Client: The target is a glutamine amidotransferase domain-containing protein from Methanocorpusculaceae: MTVAIFWDSKMTFHRLVEDSACPCEAVTPLLLSAPFYRGKYTGVIIPTGFGNTSYSKLLPALRACSGRIERYLEEGGRLLVFGAADASPNRYDWLPVDVEYHFAFGEHCLDVDTSSPRTSIFDGYDLTNFATDGWFETYEGKPLATAENGCPVLIECPIGKGTLLLASTHEYPSCTFLKKFSEGDAVSF

My starting nanobody, numbered sequentially along the chain, is: DVQLVESGGGLVQAGGSLGLSCAASGTIFIGSVMGWYRQAPGKQREMVATSVSERNTNYADSAKGRFTISRDNAKNTVYLQMNSLKPEDTAVYYCNYLPRYAMMDDQDYWGQGTQVTVSS

Here is the predicted structure of the unmutated complex.
């Protein structure tokens, strides 16, 4: 079992995945751009801030490999994409779904669909005061958690055999979620 | 200012028990990831246990069934109850705090450590 995090450098999130679940591969924009780069993952995570040039150079690489990302999902891959942390409307244009993300850091009372195993991401948190970096205003898929304004902060999008999770949550995923997210068949990237 | 103060370390016989505590100040404790790590001489620091909540915990294989992490959110304190101690548990034990808002923040915080020595 191996999870990849796509980001400019290793961060504390990589250590959290390794401590909670499985080996975590750090995949940089430069590595993503290499034509011989191959990976095989049970899941891929795109951290908060990927769409903000003050934090990351990742977005151009995501756009350049959008076909590989779609194929990964179609073939059964799991992809968790956090908030872009940017107000520009086009930060999710590399995904095979239509989505509009509104960037507004704040705390919300969440209504959570506890019937889904993906909502274990919230285990241990106070759902009456949960930090988010925004919400989704236009989206595809099934909302799993919704702020009091009626907009989702966690969405599950089936894509082919795979699953895209969109999150505007601004807290670390629970250890229970990371273990479950890392389980199952690895898919070629 | 985040401060983490470990206590409860000491010398104990093999098969014995010790309880460690870590008092955190200057933190947003609810929603944070608290952890216990250890480092034996000449070895790399390794995870022992982590906790997001009273119910959401994770343990290294070497600790499962013997150690229990717990937290008291009202006191901003995390605990490690260590039972059935073995000489190979001898190490400096560190408290770790990972802030609630860790997006783009690659900073976590560590205590100074407390020595645990298990005699055979």
């Amino acid at each position: 079992m191996t999870v990849a995090i796509f980001w400019d450098s290793k961060m504390t999130f990589h250590r959290l995945v390794e401590d909670s679940a499985c080996p975590c591969e750090a995949v940089t924009p430069l590595l993503l751009s290499a034509p011989f780069y191959r990976g095989k993952y049970t899941g891929v995570i795109i951290p908060t801030g990927f769409g903000n040039t003050s934090y990351s150079k990742l977005l151009p690489a995501l756009r350049a490999c959008s076909g590989r990302i779609e194929r990964y999902l179609e073939e059964g891959g799991r992809l968790l994409v956090f908030g872009a942390a940017d107000a520009s409307p086009n930060r999710y244009d590399w995904l095979p779904v239509d989505v509009e993300y509104h960037f507004a850091f704040g705390e919300h009372c969440l209504d959570v669909d506890t019937s889904s195993p993906r909502t274990s991401i919230f285990d241990g948190y106070d759902l009456t005061n949960f930090a988010t970096d925004g919400w989704f205003e236009t989206y595809e898929g099934k909302p799993l958690a919704t702020a009091e304004n009626g907009c989702p902060v966690l969405i599950e999008c089936p894509i082919g055999k795979g699953t895209l999770l969109l999150a505007s949550t601004h807290e670390y995923p629970s250890c229970t979620f990371l273990k479950k997210f890392s389980e199952g068949d690895a898919v070629s990237f | 200012d985040v401060q983490l103060v470990e206590s409860g370390g000491g010398l104990v016989q093999a098969g014995g028990s010790l309880g460690l505590s870590c008092a955190a100040s200057g933190t947003i404790f609810i929603g944070s990831v608290m952890g216990w790590y250890r480092q034996a001489p000449g070895k790399q620091r390794e995870m022992v246990a982590t906790s997001v909540s009273e119910r959401n915990t994770n343990y290294a294989d070497s600790a499962k069934g013997r150690f229990t992490i717990s937290r008291d959110n009202a006191k901003n304190t995390v605990y490690l109850q260590m039972n059935s101690l073995k000489p190979e548990d001898t190490a400096v034990y560190y408290c770790n705090y990972l802030p609630r808002y860790a997006m783009m923040d690659d900073q976590d915080y560590w205590g100074q450590g407390t020595q645990v020595t298990v005699s055979s």

Consultant: All structures and binding effects here are computed predictions, not measurements.

Client: The binder's Asn58, in CDR2, touches target Cys175 and hydrogen-bonds to Lys179 and the Asp19 backbone. Could p.Asn58Arg boost predicted binding?

Consultant: No, it is predicted to reduce binding sharply. The mutant has no reliable modelled position. A long, positive arginine probably fits poorly beside target Lys179, which is also positive.

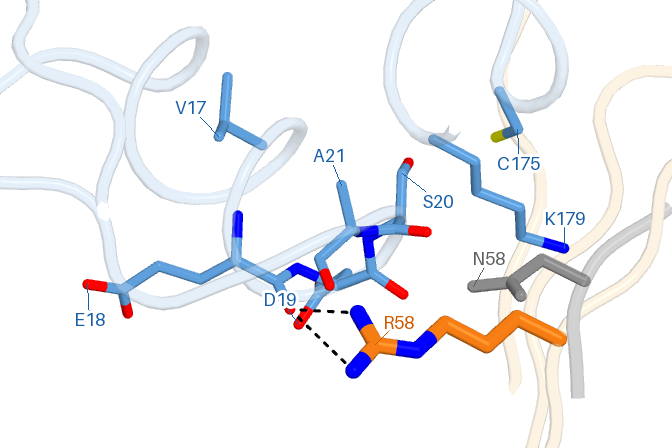
The binder's p.Asn58Arg near target Asp19, Cys175 and Lys179, with the old side chain gray, the new one orange and target residues blue. Here and below, any dashes link polar atoms that lie close in one sampled model; a bond that most other predictions lack is treated as absent in the text.

Client: In the binder's CDR3, Asp106 touches target Met11 and hydrogen-bonds to Thr12, while Asp108 forms a salt bridge with target Arg15. CDR1's Ile30 has no steady contact. What does p.Ile30Leu + p.Asp106Glu + p.Asp108Gln do to the interaction?

Consultant: It is predicted to loosen it, leaving the placement uncertain. Glutamine cannot form the salt bridge, and the longer glutamate may misalign the hydrogen bonds, but the three effects cannot be separated.

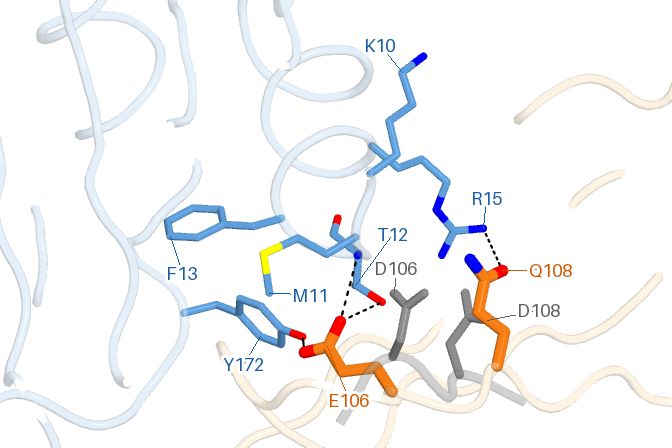
The binder's p.Asp106Glu and p.Asp108Gln beside target Met11, Thr12 and Arg15.

Client: Also in CDR3, Arg100 pairs with target Glu171, Tyr101 rests against target His170, and Met103 against target Thr48 and His170. Is p.Arg100Lys + p.Tyr101Arg + p.Met103Phe better, worse or a tie?

Consultant: A predicted tie. Lys100 keeps the salt bridge. Arg101 hydrogen-bonds to target Thr48 and the backbone at Thr169 and Glu171, and nestles among Phe82, His170 and Tyr172, while the binder's Phe103 retains only Thr48. Gains and losses may cancel.

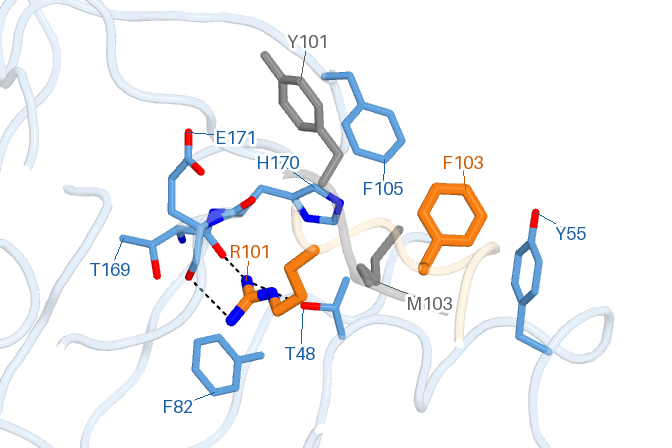
The binder's p.Tyr101Arg and p.Met103Phe near target Thr48, Phe82, His170 and Glu171.

Client: Back to the binder's Asn58, which links target Asp19, Cys175 and Lys179. Should p.Asn58Gly be avoided?

Consultant: Yes, predicted binding drops, and no dependable arrangement emerges. Glycine has no side chain to make those links. Taken with the arginine result, this suggests that the site prefers a compact polar group.

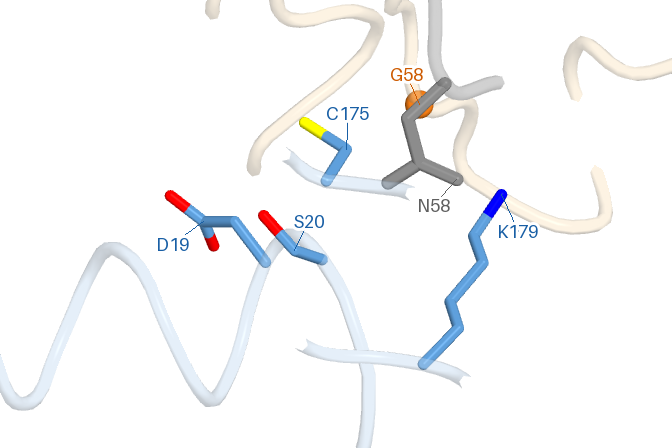
The binder's p.Asn58Gly beside target Asp19, Cys175 and Lys179.

Client: CDR3's Met104 leans on target Tyr55. Is p.Met104Gly predicted to bind more weakly than the best design so far, or more strongly?

Consultant: More weakly, by prediction, and how it would sit is unclear. Glycine probably gives up useful hydrophobic contact with the tyrosine ring, and may also make the loop floppier.

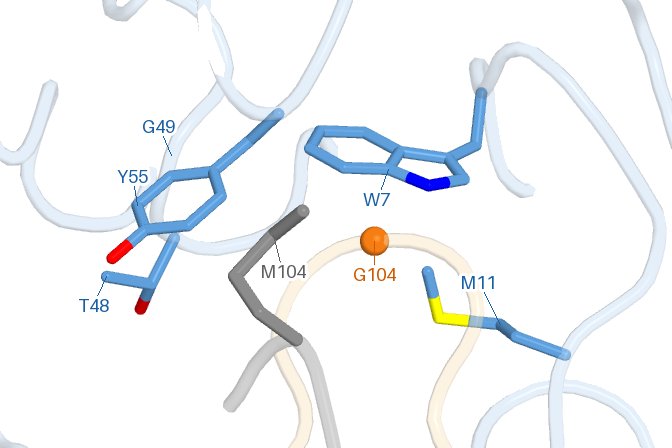
The binder's p.Met104Gly near target Met11, Thr48, Gly49 and Tyr55.

Client: CDR2's Arg55 makes no lasting contact with the target. Which better describes p.Arg55Gly in the predictions, a stronger binder or a weaker one?

Consultant: A stronger binder, as modelled, so it becomes the best design so far. Gly55 makes no steady contact either, so contacts don't explain the gain. Glycine might let CDR2 turn more easily.

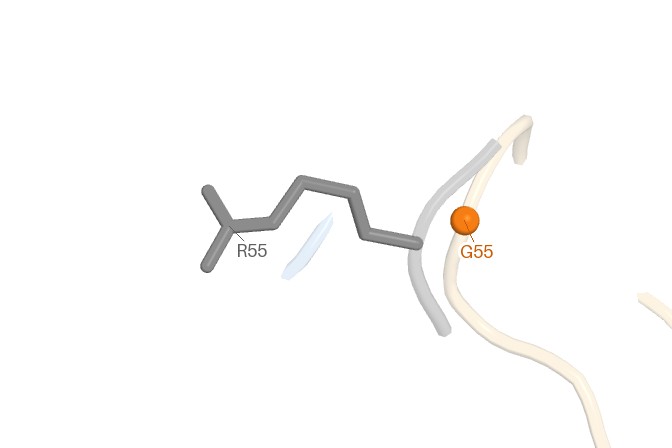
The binder's p.Arg55Gly, with no target residue close enough to be drawn.

Client: With Gly55 in place, the binder's Arg100 forms salt bridges with both Glu107 and Glu171 of the target. Could p.Arg100Lys alone boost predicted binding?

Consultant: No, it is expected to reduce binding. Lysine holds only Glu171, and the binder's Tyr101 loses its contact with that residue. Arginine's broad charged tip seems better at spanning two acids. In the earlier tie, lysine had only one bridge to preserve and came with other substitutions.

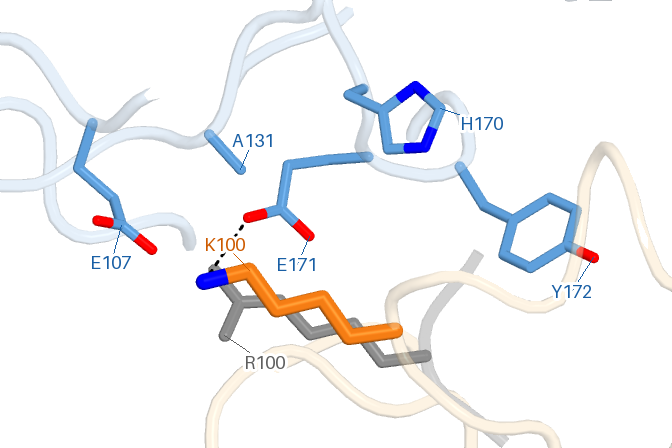
The binder's p.Arg100Lys near target Glu107 and Glu171.

Client: The binder's Asp108 touches target Thr12 and pairs with Arg15. Say what p.Asp108Gln does by itself.

Consultant: It greatly loosens the predicted interaction, and the complex cannot be modelled with confidence. Glutamine is polar but uncharged, so the negative charge facing the target's helical Arg15 appears to be important.

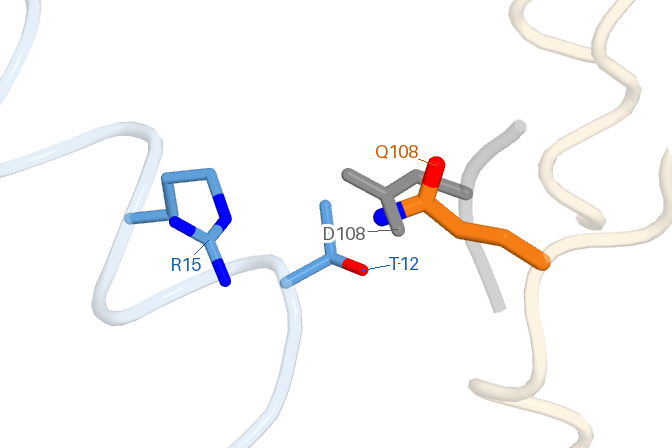
The binder's p.Asp108Gln beside target Thr12 and Arg15.

Client: CDR1's Val33 sits against target Leu16. Tag p.Val33Ile as better, worse or a tie.

Consultant: Far better in the predictions, and it is carried forward with Gly55. Ile33 meets target Tyr172 instead, and the binder shifts. Its Tyr37 now leans on target Arg15, and its Val52 and Asn56 on target Gly124, although Asn56 leaves target Ser174, Cys175 and Thr176. One extra carbon may fill a hydrophobic gap and seat the whole binder better.

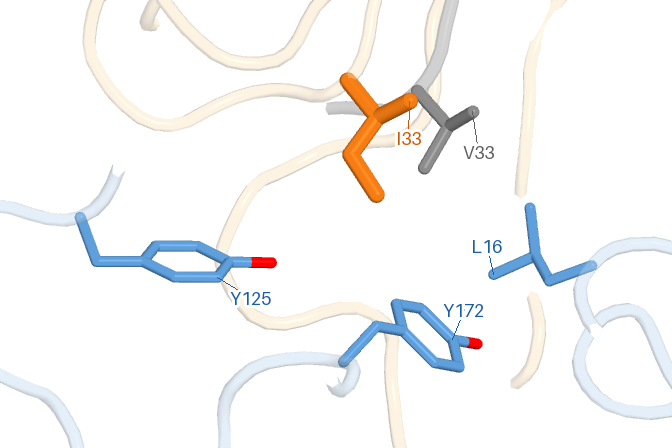
The binder's p.Val33Ile among target Leu16, Tyr125 and Tyr172.

Client: Now the binder's Gly31 grazes target Tyr125, and Val52 lies against target Gly124 and Tyr125. Its Tyr101 contacts target Phe105 and Ala131 and hydrogen-bonds to Glu107. Should p.Gly31Phe + p.Val52Phe + p.Tyr101Arg be avoided?

Consultant: Yes, predicted binding drops steeply. Arg101 forms a salt bridge with target Glu107, but Phe31 finds no steady partner and Phe52 moves over to target Ser174 and Cys175. The binder's Asn56 also loses target Gly124, and its Ala102 a hydrogen bond to target Tyr172. The bulky rings may be responsible, though neither is isolated.

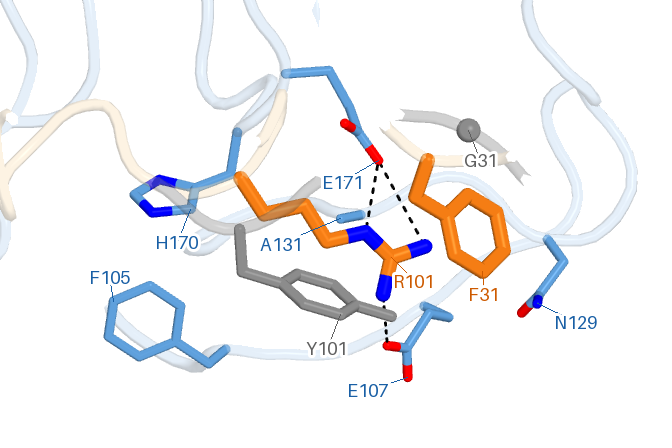
The binder's p.Tyr101Arg and p.Gly31Phe, with target Phe105, Glu107 and Ala131 drawn.

Client: CDR2's Ser53 touches target Gly124 and hydrogen-bonds to its backbone. Is p.Ser53Thr expected to bind more weakly than the best design so far, or more strongly?

Consultant: Much more weakly, the predictions suggest. Thr53 only brushes Gly124, and the hydrogen bond is gone. Threonine keeps the hydroxyl, but its added methyl probably prevents a close approach to this loop.

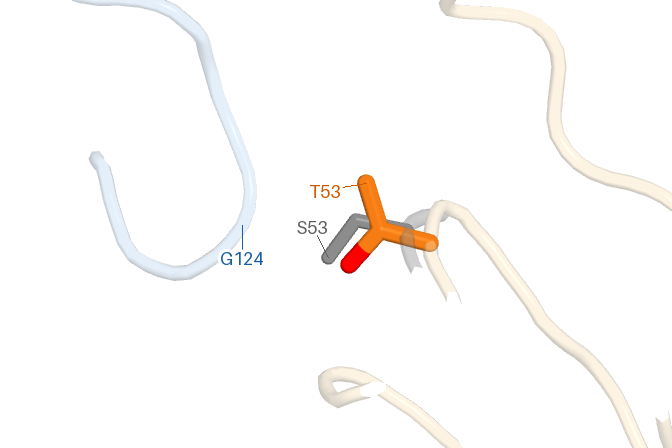
The binder's p.Ser53Thr beside target Gly124.

Client: In CDR3, Tyr101 meets target Phe105, Glu107 and Ala131, and Ala102's backbone hydrogen-bonds to target Tyr172. Met104 contacts target Thr48, Tyr55, Ala85 and His170. Is p.Tyr101Arg + p.Ala102Gly + p.Met104Ile predicted to be a stronger binder or a weaker one?

Consultant: A stronger one, as modelled, and all three substitutions join the best design so far. Arg101 pairs with target Glu107, keeps Ala131 and makes a backbone hydrogen bond to Glu171. Ile104 trades target Ala85 for Gly49 and Phe105. Gly102 only skims target Tyr172, and the binder's Asn58 loses its bond to target Lys179. Charge pairing and a snugger hydrophobic fit plausibly outweigh those losses, but no single substitution can claim the gain.

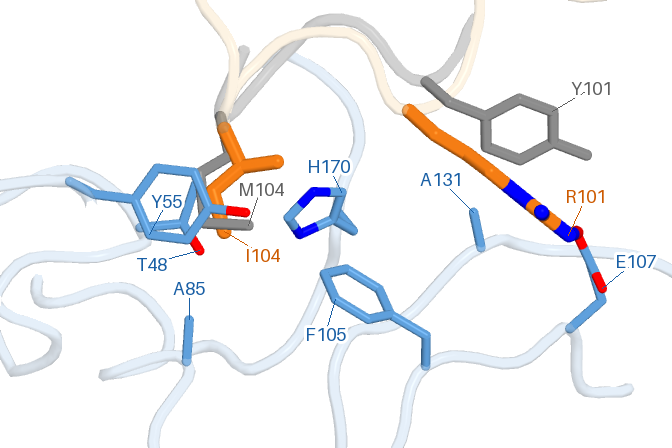
The binder's p.Met104Ile and p.Tyr101Arg near target Thr48, Tyr55, Phe105, Glu107 and His170.

Client: CDR1's Gly31 is in only faint contact with target Tyr125. Could p.Gly31Ala boost predicted binding?

Consultant: No, it is predicted to reduce binding a great deal. Ala31 has no steady partner. The binder's Asn58 regains target Lys179, but its Leu98 loses target Leu16 and its Arg101 loses the backbone bond to target Glu171. The loop may need a shape that only glycine adopts easily, which would also fit the Phe31 mutant.

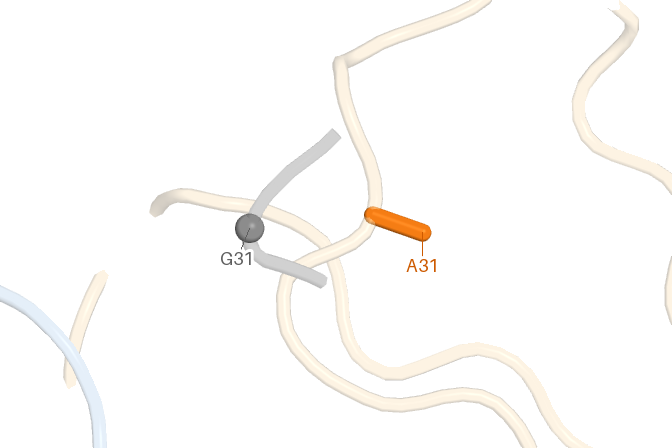
The binder's p.Gly31Ala, with the old binder laid onto the new pose and no target residue near enough to draw.

Client: The binder's Ile28 has no stable contact, Val52 rests on target Gly124 and Tyr125, and Ile104 on target Thr48, Gly49, Tyr55, Phe105 and His170. What does p.Ile28Thr + p.Val52Asp + p.Ile104Met do to the interaction?

Consultant: It is expected to loosen it greatly. Thr28 stays out of contact, Met104 swaps target Gly49 for Ala85, and Asp52 leaves its loop to graze target Cys175. The binder's Ile33 slips from target Tyr172 to Leu16, and in CDR2 Glu54 gains contacts while Asn56 and Asn58 lose theirs. Methionine served at 104 before, so I suspect the charge replacing hydrophobic Val52, without proof.

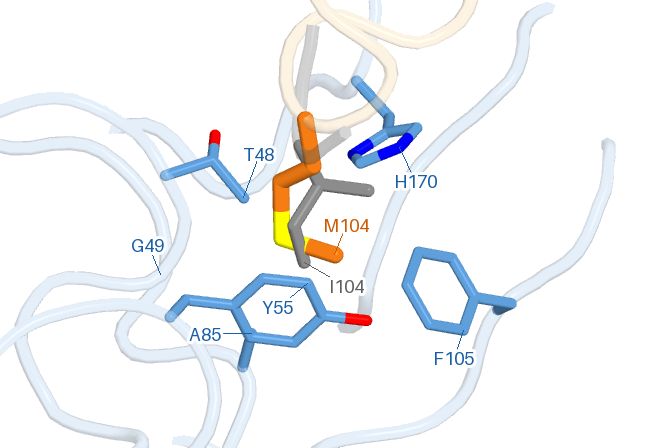
The binder's p.Ile104Met among target Thr48, Tyr55, Ala85, Phe105 and His170.

Client: The binder's Ile33 touches target Tyr172, Asn96 hydrogen-bonds to target Arg15, and Leu98 lies among target Thr12, Leu16 and Tyr172. Is p.Ile33Phe + p.Asn96Gly + p.Leu98Gly better, worse or a tie?

Consultant: Far worse by prediction, with no trustworthy placement. The glycines remove a hydrogen-bonding group and a hydrophobic anchor, and phenylalanine may crowd Tyr172. Any of these could contribute.

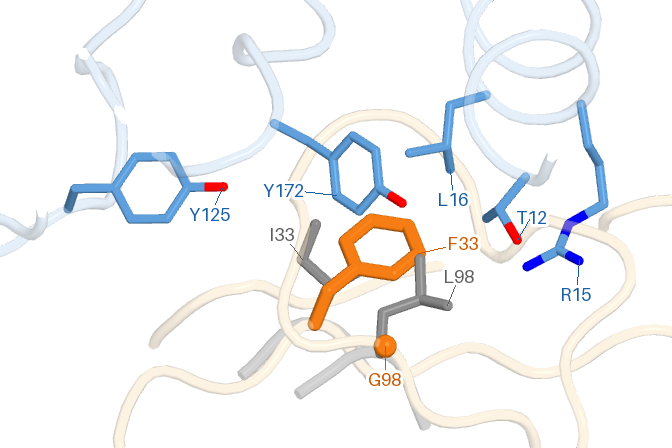
The binder's p.Ile33Phe and p.Leu98Gly, laid onto the earlier design's pose, near target Thr12, Arg15, Leu16 and Tyr172.

Client: The binder's Ile104 fits among target Thr48, Gly49, Tyr55, Phe105 and His170. Should p.Ile104Trp be avoided?

Consultant: Yes, predicted binding falls heavily. Trp104 keeps target Tyr55 and His170 and reaches target Phe103, but abandons the rest. The binder's Leu98 loses target Leu16 and Arg101 its bond to target Glu171, though Asn58 recovers target Lys179. Tryptophan seems too large here, just as glycine seems too small.

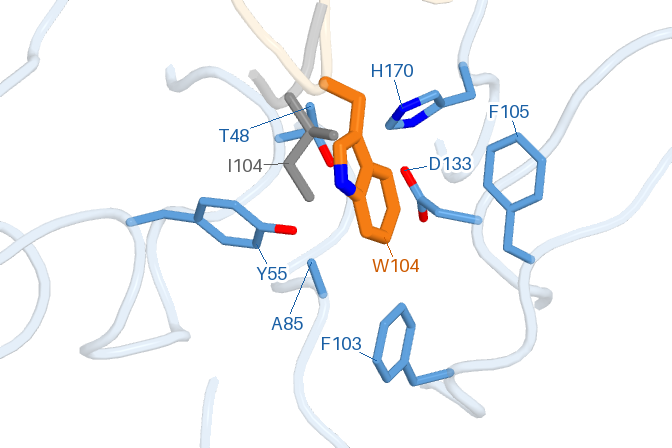
The binder's p.Ile104Trp near target Thr48, Tyr55, Phe103, Phe105 and His170.

Client: The binder's Asp108 still pairs with target Arg15. Is p.Asp108Glu predicted to bind more weakly than the best design so far, or more strongly?

Consultant: Probably neither; they are modelled as roughly equal, so aspartate stays. Glu108 keeps the salt bridge and adds a hydrogen bond to target Thr12, while the binder's Ile104 loses target Gly49. Since glutamine fares so poorly here, charge seems to matter more than length.

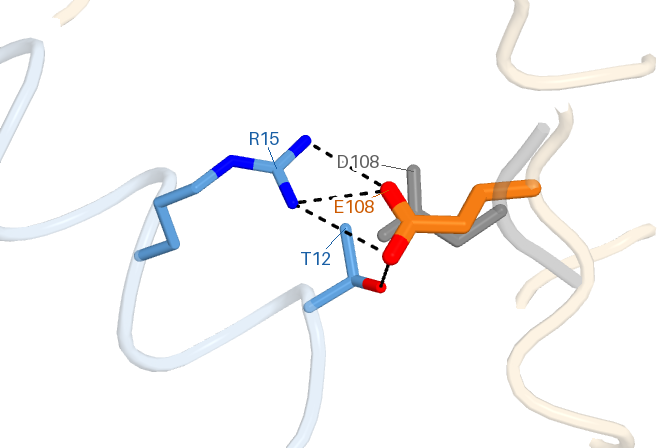
The binder's p.Asp108Glu beside target Thr12 and Arg15.

Client: The binder's Asn58 now touches just target Cys175, while Gly102 skims target Tyr172 and Asp105 skims target Tyr55. Is p.Asn58Asp + p.Gly102Ser + p.Asp105Asn expected to be a stronger binder or a weaker one?

Consultant: Neither; it is predicted to bind equivalently and is not carried forward. Asp58 keeps Cys175 and forms a salt bridge with target Lys179. Ser102 and Asn105 remain marginal, and Ile104 loses target Gly49. The new bridge may add little because charged groups pay to shed water.

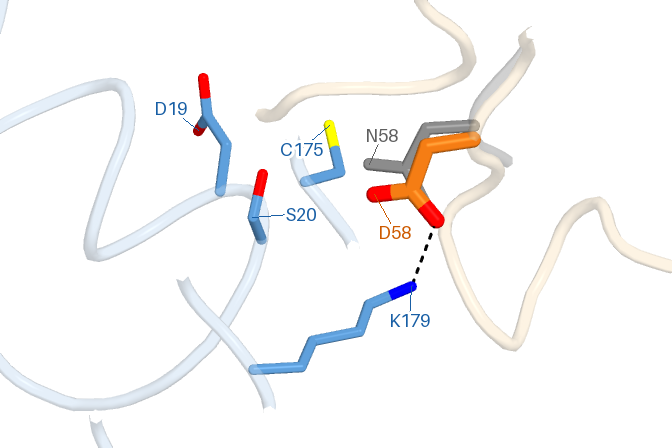
The binder's p.Asn58Asp near target Asp19, Cys175 and Lys179.

Client: Which design is best overall?

Consultant: The one with p.Val33Ile + p.Arg55Gly + p.Tyr101Arg + p.Ala102Gly + p.Met104Ile. It has a confidently modelled interface and is predicted to bind far better than the starting nanobody.

Its sequence is: DVQLVESGGGLVQAGGSLGLSCAASGTIFIGSIMGWYRQAPGKQREMVATSVSEGNTNYADSAKGRFTISRDNAKNTVYLQMNSLKPEDTAVYYCNYLPRRGMIDDQDYWGQGTQVTVSS

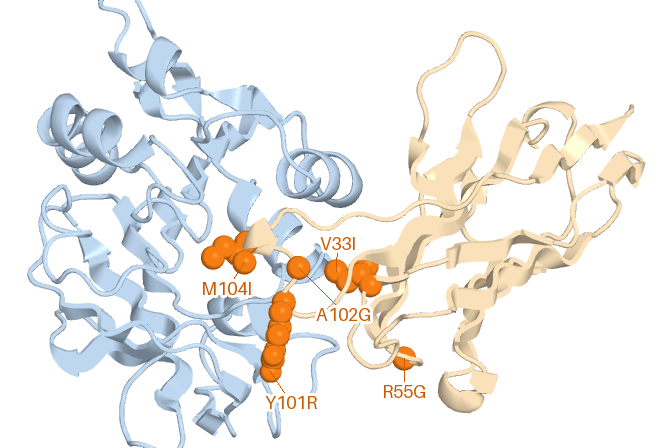
The whole final complex, with the target pale blue, the binder pale orange and side chains that differ from the start as orange spheres.

Client: What does this target want from a binder?

Consultant: The predictions favor complementary charges around closely fitted hydrophobic side chains. Target Arg15 wants an acid at binder position 108, supported by the binder's Tyr37, Asn96 and Trp110, with Asp106 hydrogen-bonding to target Thr12 nearby. Target Glu171 and Glu107 suit arginines at binder positions 100 and 101, although the latter's benefit is never isolated.

For hydrophobic contact, they favor the binder's Ile33 and Leu98 against target Tyr172, Met103 near target Phe82 and His170, and a medium-sized residue such as Ile104 by target Tyr55. The target's Gly124 and Tyr125 loop suits the binder's small Val52 and Ser53. Glycine is preferred at binder positions 31 and 55, and a compact asparagine or aspartate at 58.

In the binder, the predictions argue against neutralizing 108, lysine at 100, arginine or glycine at 58, glycine or tryptophan at 104, and even one added methyl at 31 or 53.